The target is a tetrapyrrole methylase domain-containing protein from an unclassified Streptomyces.

Target sequence: MSLHTPDTTLVRHIRVVAVDAGAQQVTRAALTQLRAAALVLHPLRPALDVGRLTAGPAESLALPGPDGADAQGACARVLEQILYRVGAVGDVAVLLPGGPPWAGPLVRELQELADRWEISLHIEPGVPAAQPAAR

Starting nanobody, numbered sequentially rather than by an antibody scheme: QVQLQESGGGLVQAGGSLRLSCAASGSVDSIQMTGWYRQAPGKEREFVAAIFRGGSTNYRDSVKGRFTISRDNAKNTVYLQMNSLKPEDTAVYYCAALALRDGRFIDYWGQGTQVTVSS

Modelled complex:
Amino acid sequence: MSLHTPDTTLVRHIRVVAVDAGAQQVTRAALTQLRAAALVLHPLRPALDVGRLTAGPAESLALPGPDGADAQGACARVLEQILYRVGAVGDVAVLLPGGPPWAGPLVRELQELADRWEISLHIEPGVPAAQPAAR
Amino acid sequence: QVQLQESGGGLVQAGGSLRLSCAASGSVDSIQMTGWYRQAPGKEREFVAAIFRGGSTNYRDSVKGRFTISRDNAKNTVYLQMNSLKPEDTAVYYCAALALRDGRFIDYWGQGTQVTVSS
Repeated sequence: MSLHTPDTTLVRHIRVVAVDAGAQQVTRAALTQLRAAALVLHPLRPALDVGRLTAGPAESLALPGPDGADAQGACARVLEQILYRVGAVGDVAVLLPGGPPWAGPLVRELQELADRWEISLHIEPGVPAAQPAAR
Repeated sequence: QVQLQESGGGLVQAGGSLRLSCAASGSVDSIQMTGWYRQAPGKEREFVAAIFRGGSTNYRDSVKGRFTISRDNAKNTVYLQMNSLKPEDTAVYYCAALALRDGRFIDYWGQGTQVTVSS
């Protein structure tokens, strides 16, 4: 309790959690990651009920233009928001429904960041992204 | 492109204080966080402290309460105030900056400044 058992030496945590587009096939491992984070960041999707996936607060990501129109620009905006929020709250999960086009570049950059700056990174594959034929 | 210029290292007696400075120039608007690492002879480089663009800070446990990282945005300079220094704080201290450029994270490092704490 007051003992702030949260270790003040803890490295900042970033969790990247993939789910299917409608979050209908969310694994137990994915739910564990989403519910462990202090904040969940997610793209704005009308059919996505983020509240049922989280135990704490969630915020929608600010993206430039239509999703996928500029994957590198979207990746940059998402990276900036992740880093700002992990600095503020310490433990952030990023929800990736349906494998948006900026997801690949995002994961690559986060892996480089984690290696160089000793930030904890967890990649939870959930269900395979980008299975449109199965949907 | 970011250049980092460190200063403030030196020799100090145990219990003393030093303030390190890291002046950034170039594309400073791209910097997302700035921090300090240190490396003692024969040991791996280790994280000391960081300050995020938004102003929040993080510290290695062994320095918390003794070291303070701060930033002067007008001078693009980050400081590490080191109080109650111990011989185990002896190391080369490196300033590092994480920048976001063209959708990629890039690290910039200073050349390092020696801090020696005598007993």

All structures and binding effects here are computed predictions, not lab measurements.

The first mutant is D107E in CDR3, where the aspartate forms a salt bridge with target R116 and hydrogen-bonds to target W117, resting against both. Computed binding is essentially unchanged. Glutamate keeps both polar links but loses the packing against W117, so its extra length seems to add nothing. D107 stays.

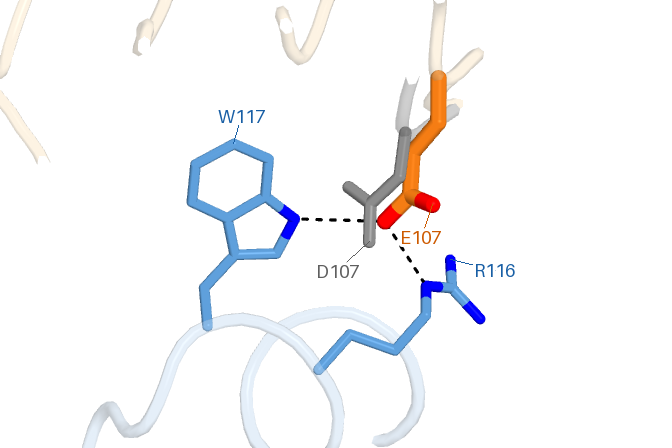
D107E beside target R116 and W117, with the old side chain gray, the new one orange and target residues blue. Throughout, dashed lines are the polar contacts of just the one model drawn; the text goes by what most predictions agree on, which may be fewer bonds.

Next come F52V, L98G and G103E together. F52 in CDR2 lies against target R12 and G87. In CDR3, L98 contacts target L113 and W117, while G103 skims the target helix around Q72 and A76. By the model, this mutant is about as likely to bind as the baseline, the best design so far, which stays. V52 keeps the same partners, G98 loses most contact, and E103 meets target Q72 and A76, close to the like-charged D70. The pose shifts and binder R53 reaches target Y84, so gains may be offsetting losses.

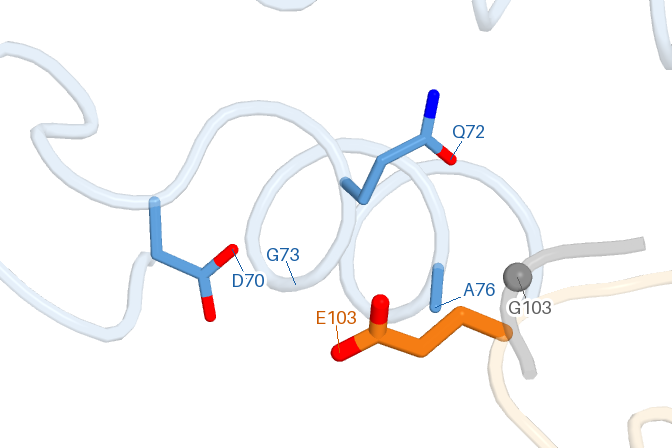
G103E with target D70, Q72, G73 and A76.

F105L replaces a CDR3 ring that sits among target L79, L83, E109 and L113. The swap is predicted to stabilize the complex and joins the baseline. Leucine keeps these partners except L83, and its backbone still hydrogen-bonds to target E109, though no longer to R116. Fewer contacts hardly explain a gain, but a smaller hydrophobic side chain may fit more easily between these helices.

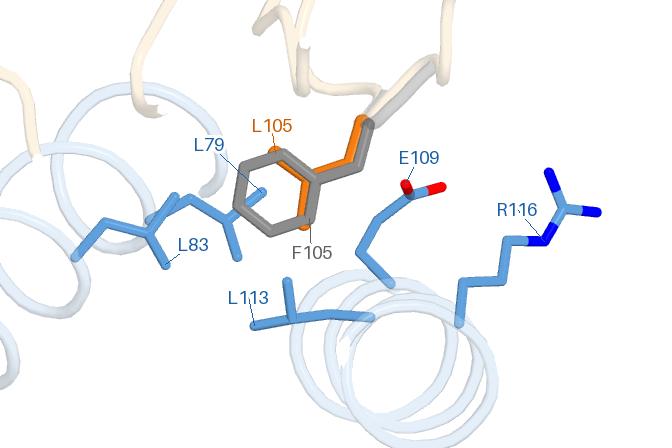
F105L among target L79, L83, E109, L113 and R116.

L98P, D102S and G103H all alter CDR3. L98 leans on target L113 and W117, the D102 backbone hydrogen-bonds to target Q72, and G103 makes only glancing contact. Computed binding goes down, and the swaps are dropped. H103 reaches target Q72 and G73, and P98 retains leucine's partners, but S102 disengages. Binder L100 and L105 also lose packing against target L79 and E109, respectively. Proline may distort the loop, although its effect is not isolated.

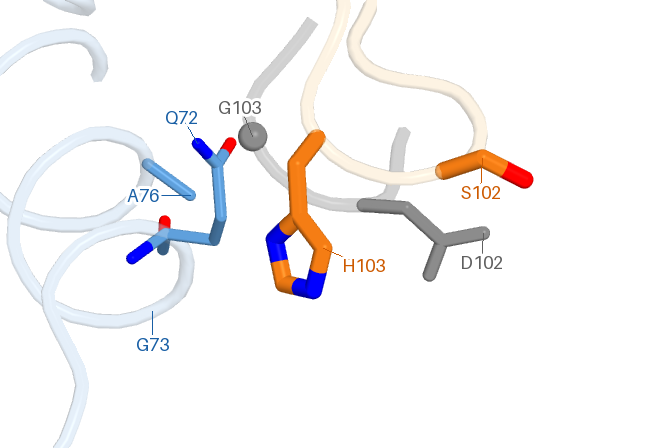
G103H and D102S near target Q72, G73 and A76.

T34I changes a CDR1 threonine that only grazes target W117. Predicted stability holds level, so the baseline stands. Isoleucine makes equally little contact, apparently leaving its added hydrophobic surface unused.

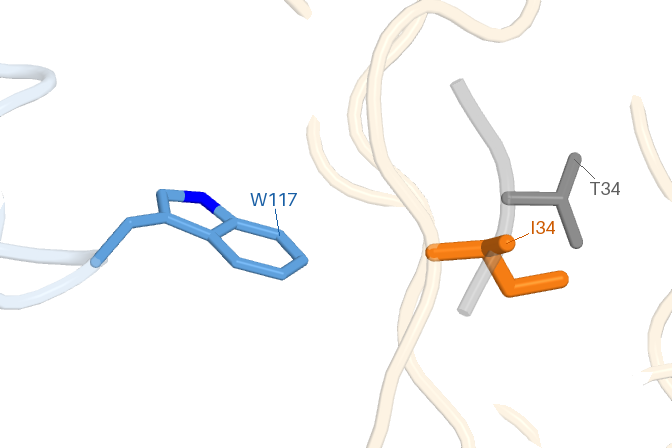
T34I and target W117.

In CDR2, T57S alters a residue whose backbone hydrogen-bonds to target R12. The model finds binding about equally likely, and threonine stays. Serine makes the same bond, which presumably has no need of the methyl group.

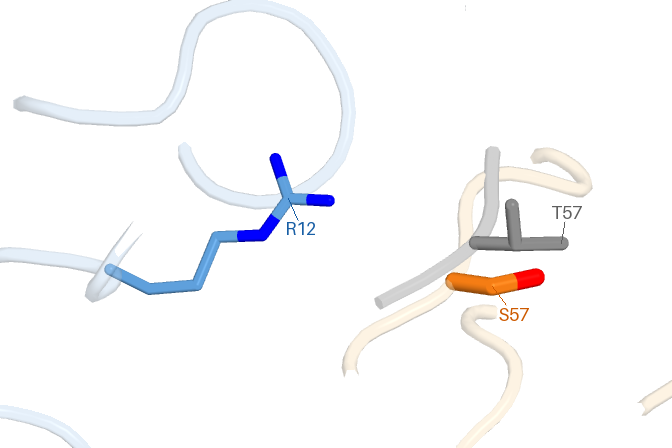
T57S next to target R12.

T34V returns to the threonine at the edge of target W117. Computed binding hardly moves, and the swap is not kept. Valine also just brushes the ring, suggesting that this position contributes little with any of these branched side chains.

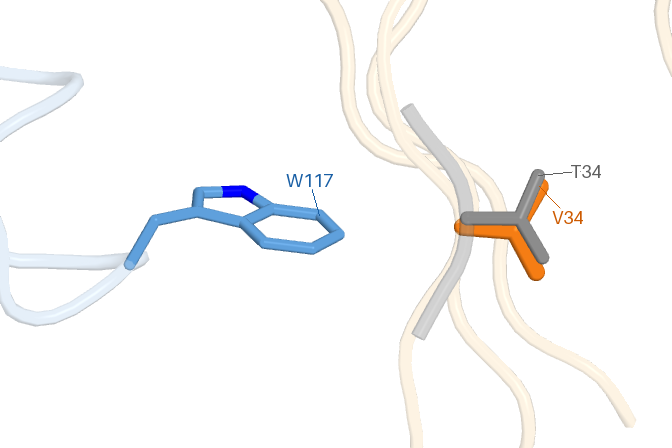
T34V and target W117.

S56G removes a CDR2 side chain that hydrogen-bonds to the backbone of target G87. Computed binding goes up, making this the baseline. G56 now bonds to G87 backbone to backbone, while binder F52 gains contact with target V86 and binder R53 with target Y84. Glycine's small size and flexibility probably let the loop settle closer to the helix end.

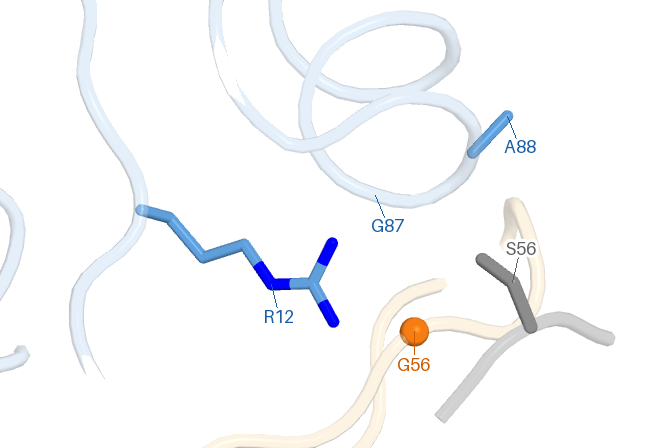
S56G with target R12, G87 and A88.

D102G strips the side chain from the CDR3 residue whose backbone bonds to target Q72. The predicted effect on stability is negligible, so the baseline is unchanged. Glycine preserves that bond, implying that the carboxylate is dispensable.

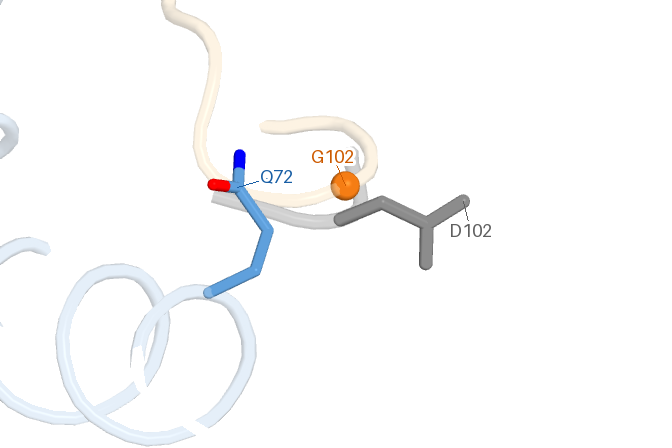
D102G beside target Q72.

Another mutant combines G54V, T57E and A96D. G54 lightly touches target Y84, G87 and A88, the T57 backbone bonds to target R12, and A96 in CDR3 rests on target W117. The set is predicted to destabilize the complex and is discarded. V54 packs more fully, E57 keeps its bond, and D96 adds a salt bridge to target R116. However, binder G56 loses its backbone bond to target G87, and binder R53 leaves target Y84. Valine may push CDR2 outward, or burying aspartate beside W117 may be costly.

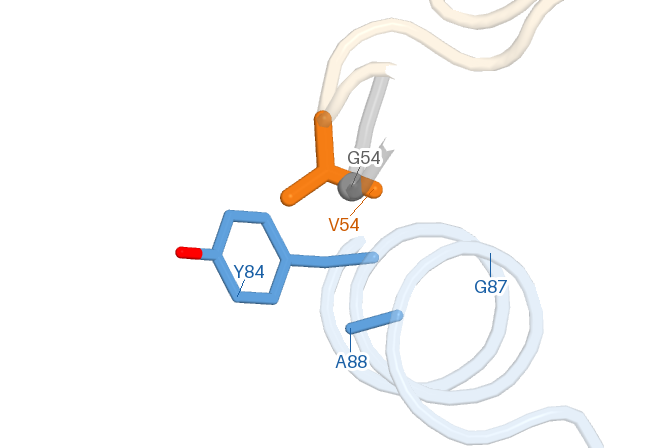
G54V with target Y84, G87 and A88.

F52G, D102T and R104K are tried together. F52 spans target R12, V86, G87 and I119, D102 bonds to target Q72, and R104 in CDR3 grazes target E109. By the model, the mutant is far less likely to bind, and the baseline stays. All three new residues make scant contact. Binder Y37 comes off target W117, and the backbone bond to target R12 moves from binder T57 to G56. A cavity left by the phenyl ring is a plausible cause, though the other swaps may contribute.

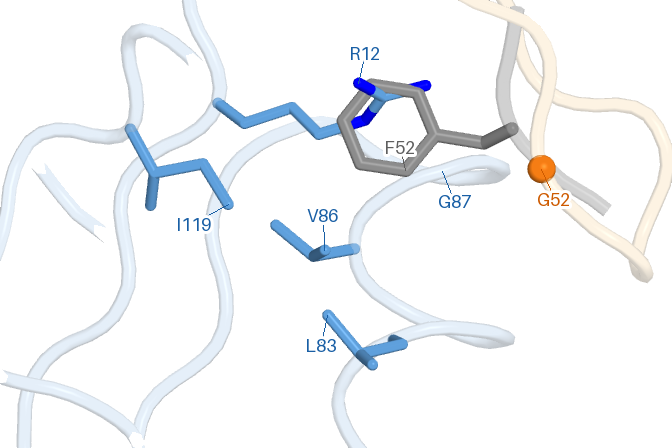
F52G among target R12, L83, V86, G87 and I119.

The next combination is M33I, D102G and G103Y. M33 in CDR1 touches target W117 and I119, D102 has its backbone bond to target Q72, and G103 hovers over the same helix. Computed binding rises, and all three swaps enter the baseline. Y103 lies across target Q72, G73 and A76, I33 keeps only W117, and G102 makes no lasting contact. Binder N58 also gains a hydrogen bond to target R12. Tyrosine may cover helix surface that glycine leaves bare, but the credit cannot be divided, beyond noting that D102G alone is neutral.

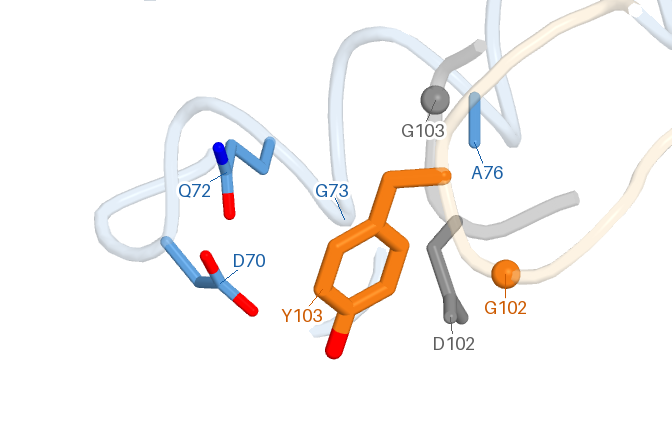
G103Y and D102G with target D70, Q72, G73 and A76.

N58S shortens a CDR2 residue that hydrogen-bonds to target R12 and the backbone of target E118. Predicted stability is much the same, so asparagine stays. Serine keeps only the R12 bond, suggesting that the E118 link matters little.

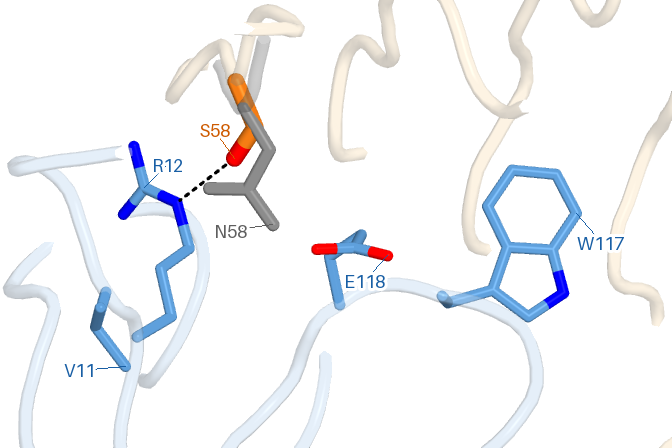
N58S near target V11, R12, W117 and E118.

L98W enlarges the CDR3 leucine nestled against target L113 and W117. Computed binding falls sharply, and leucine is retained. Tryptophan contacts target R116 and W117 but misses L113. Binder L105 also loses target L79, and binder N58 loses its bond to target E118. The indole is probably too bulky for this space and displaces its neighbours.

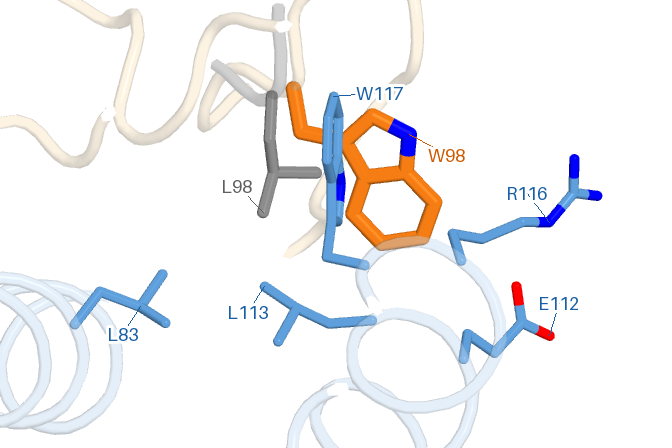
L98W among target L83, E112, L113, R116 and W117.

N58Y puts a ring in place of the asparagine linking target R12 and E118. Binding is about as likely as before, by the model, and the baseline holds. Tyrosine lies against target R12, E118 and I119 and hydrogen-bonds to the W117 backbone. Meanwhile binder R53 leaves target Y84 and binder G56 loses its bond to target G87, so the changes may cancel.

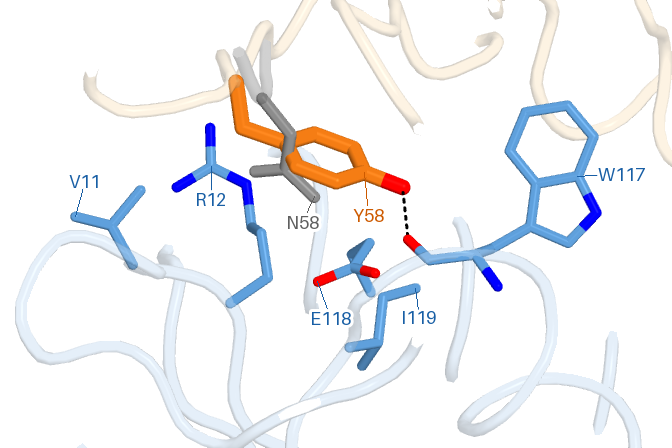
N58Y with target V11, R12, W117, E118 and I119.

F52D, L98Y and Y103W change three packing residues. F52 covers the target patch around V86 and I119, L98 meets target L113 and W117, and Y103 lines the target's Q72 helix. The combination is predicted to destabilize the complex severely and is dropped. The model cannot place this binder reliably, so there are no new contacts to interpret. Charge at position 52 and bulk at 98 are reasonable suspects.

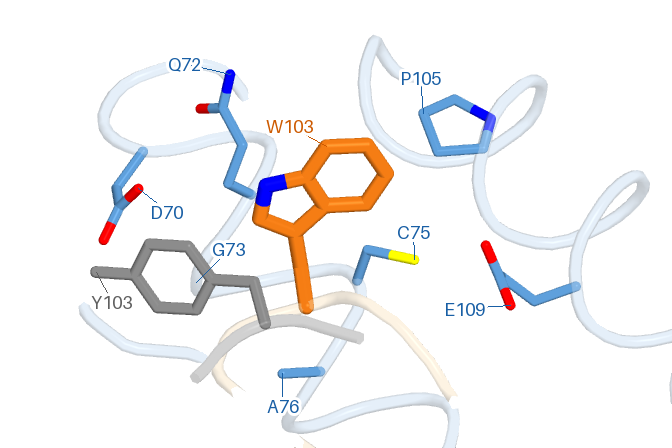
Y103W with target D70, Q72, G73, C75, A76, P105 and E109.

G55L, N58H and L98D form another mutant. G55 in CDR2 just brushes target G87, N58 bonds to target R12 and E118, and L98 contacts target L113 and W117. Computed binding goes down, leaving the baseline in place. L55 finds no stable partner, while H58 rests on target R12 and bonds to the W117 and E118 backbones. D98 gives up L113 for a salt bridge to target R116 and a hydrogen bond to W117, whose bond to binder D107 disappears. Charge in this hydrophobic spot may be the problem, but it is not tested alone.

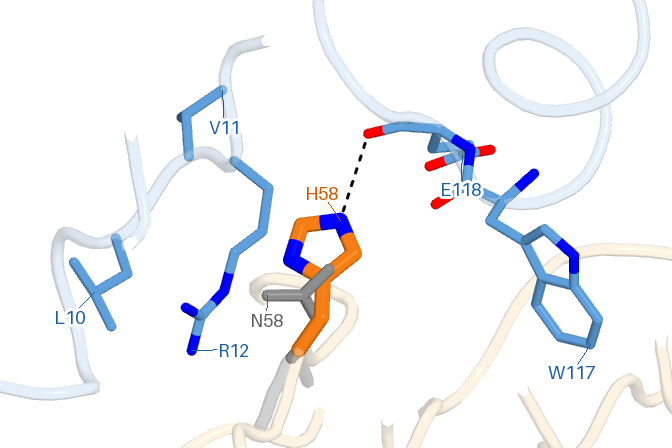
N58H near target L10, V11, R12, W117 and E118.

The best design overall carries M33I, S56G, D102G, G103Y and F105L. By the model, it is far more likely to bind than the starting nanobody, and its interface is confidently predicted.

Final sequence: QVQLQESGGGLVQAGGSLRLSCAASGSVDSIQITGWYRQAPGKEREFVAAIFRGGGTNYRDSVKGRFTISRDNAKNTVYLQMNSLKPEDTAVYYCAALALRGYRLIDYWGQGTQVTVSS

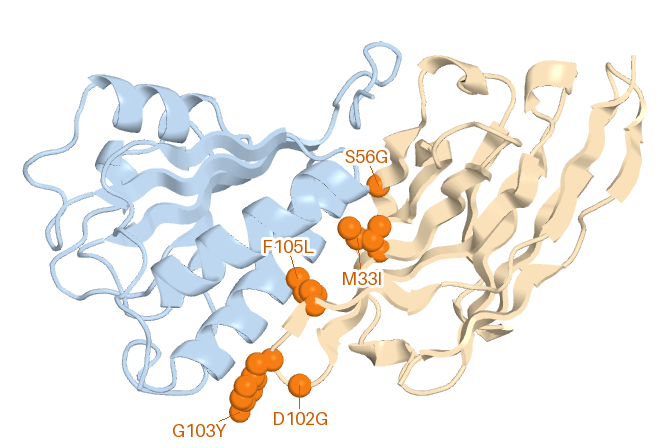
The final complex, with the target pale blue, the binder pale orange and side chains that differ from the start as orange spheres.

The predictions favor a binder that surrounds target W117 with hydrophobic surface, here from I33, Y37, A50, A96 and L98, with an acid at binder position 107 pairing with target R116. Leucine is preferred to phenylalanine at 105, against target L79 and L83. Tyrosine at 103 appears to suit the target's Q72 helix, though that evidence comes from a combined mutant. In CDR2, the model favors a hydrophobic residue at 52 and glycine at 56, which permits a backbone bond to target G87. Binder positions 34, 57, 58 and 102 tolerate the single swaps tried.

The clearest thing to avoid, by these predictions, is a large aromatic at binder position 98. Combined mutants also cast doubt on proline or aspartate there, glycine or aspartate at 52, added bulk at 54, and acids at 96 that gain a salt bridge while sitting against target W117.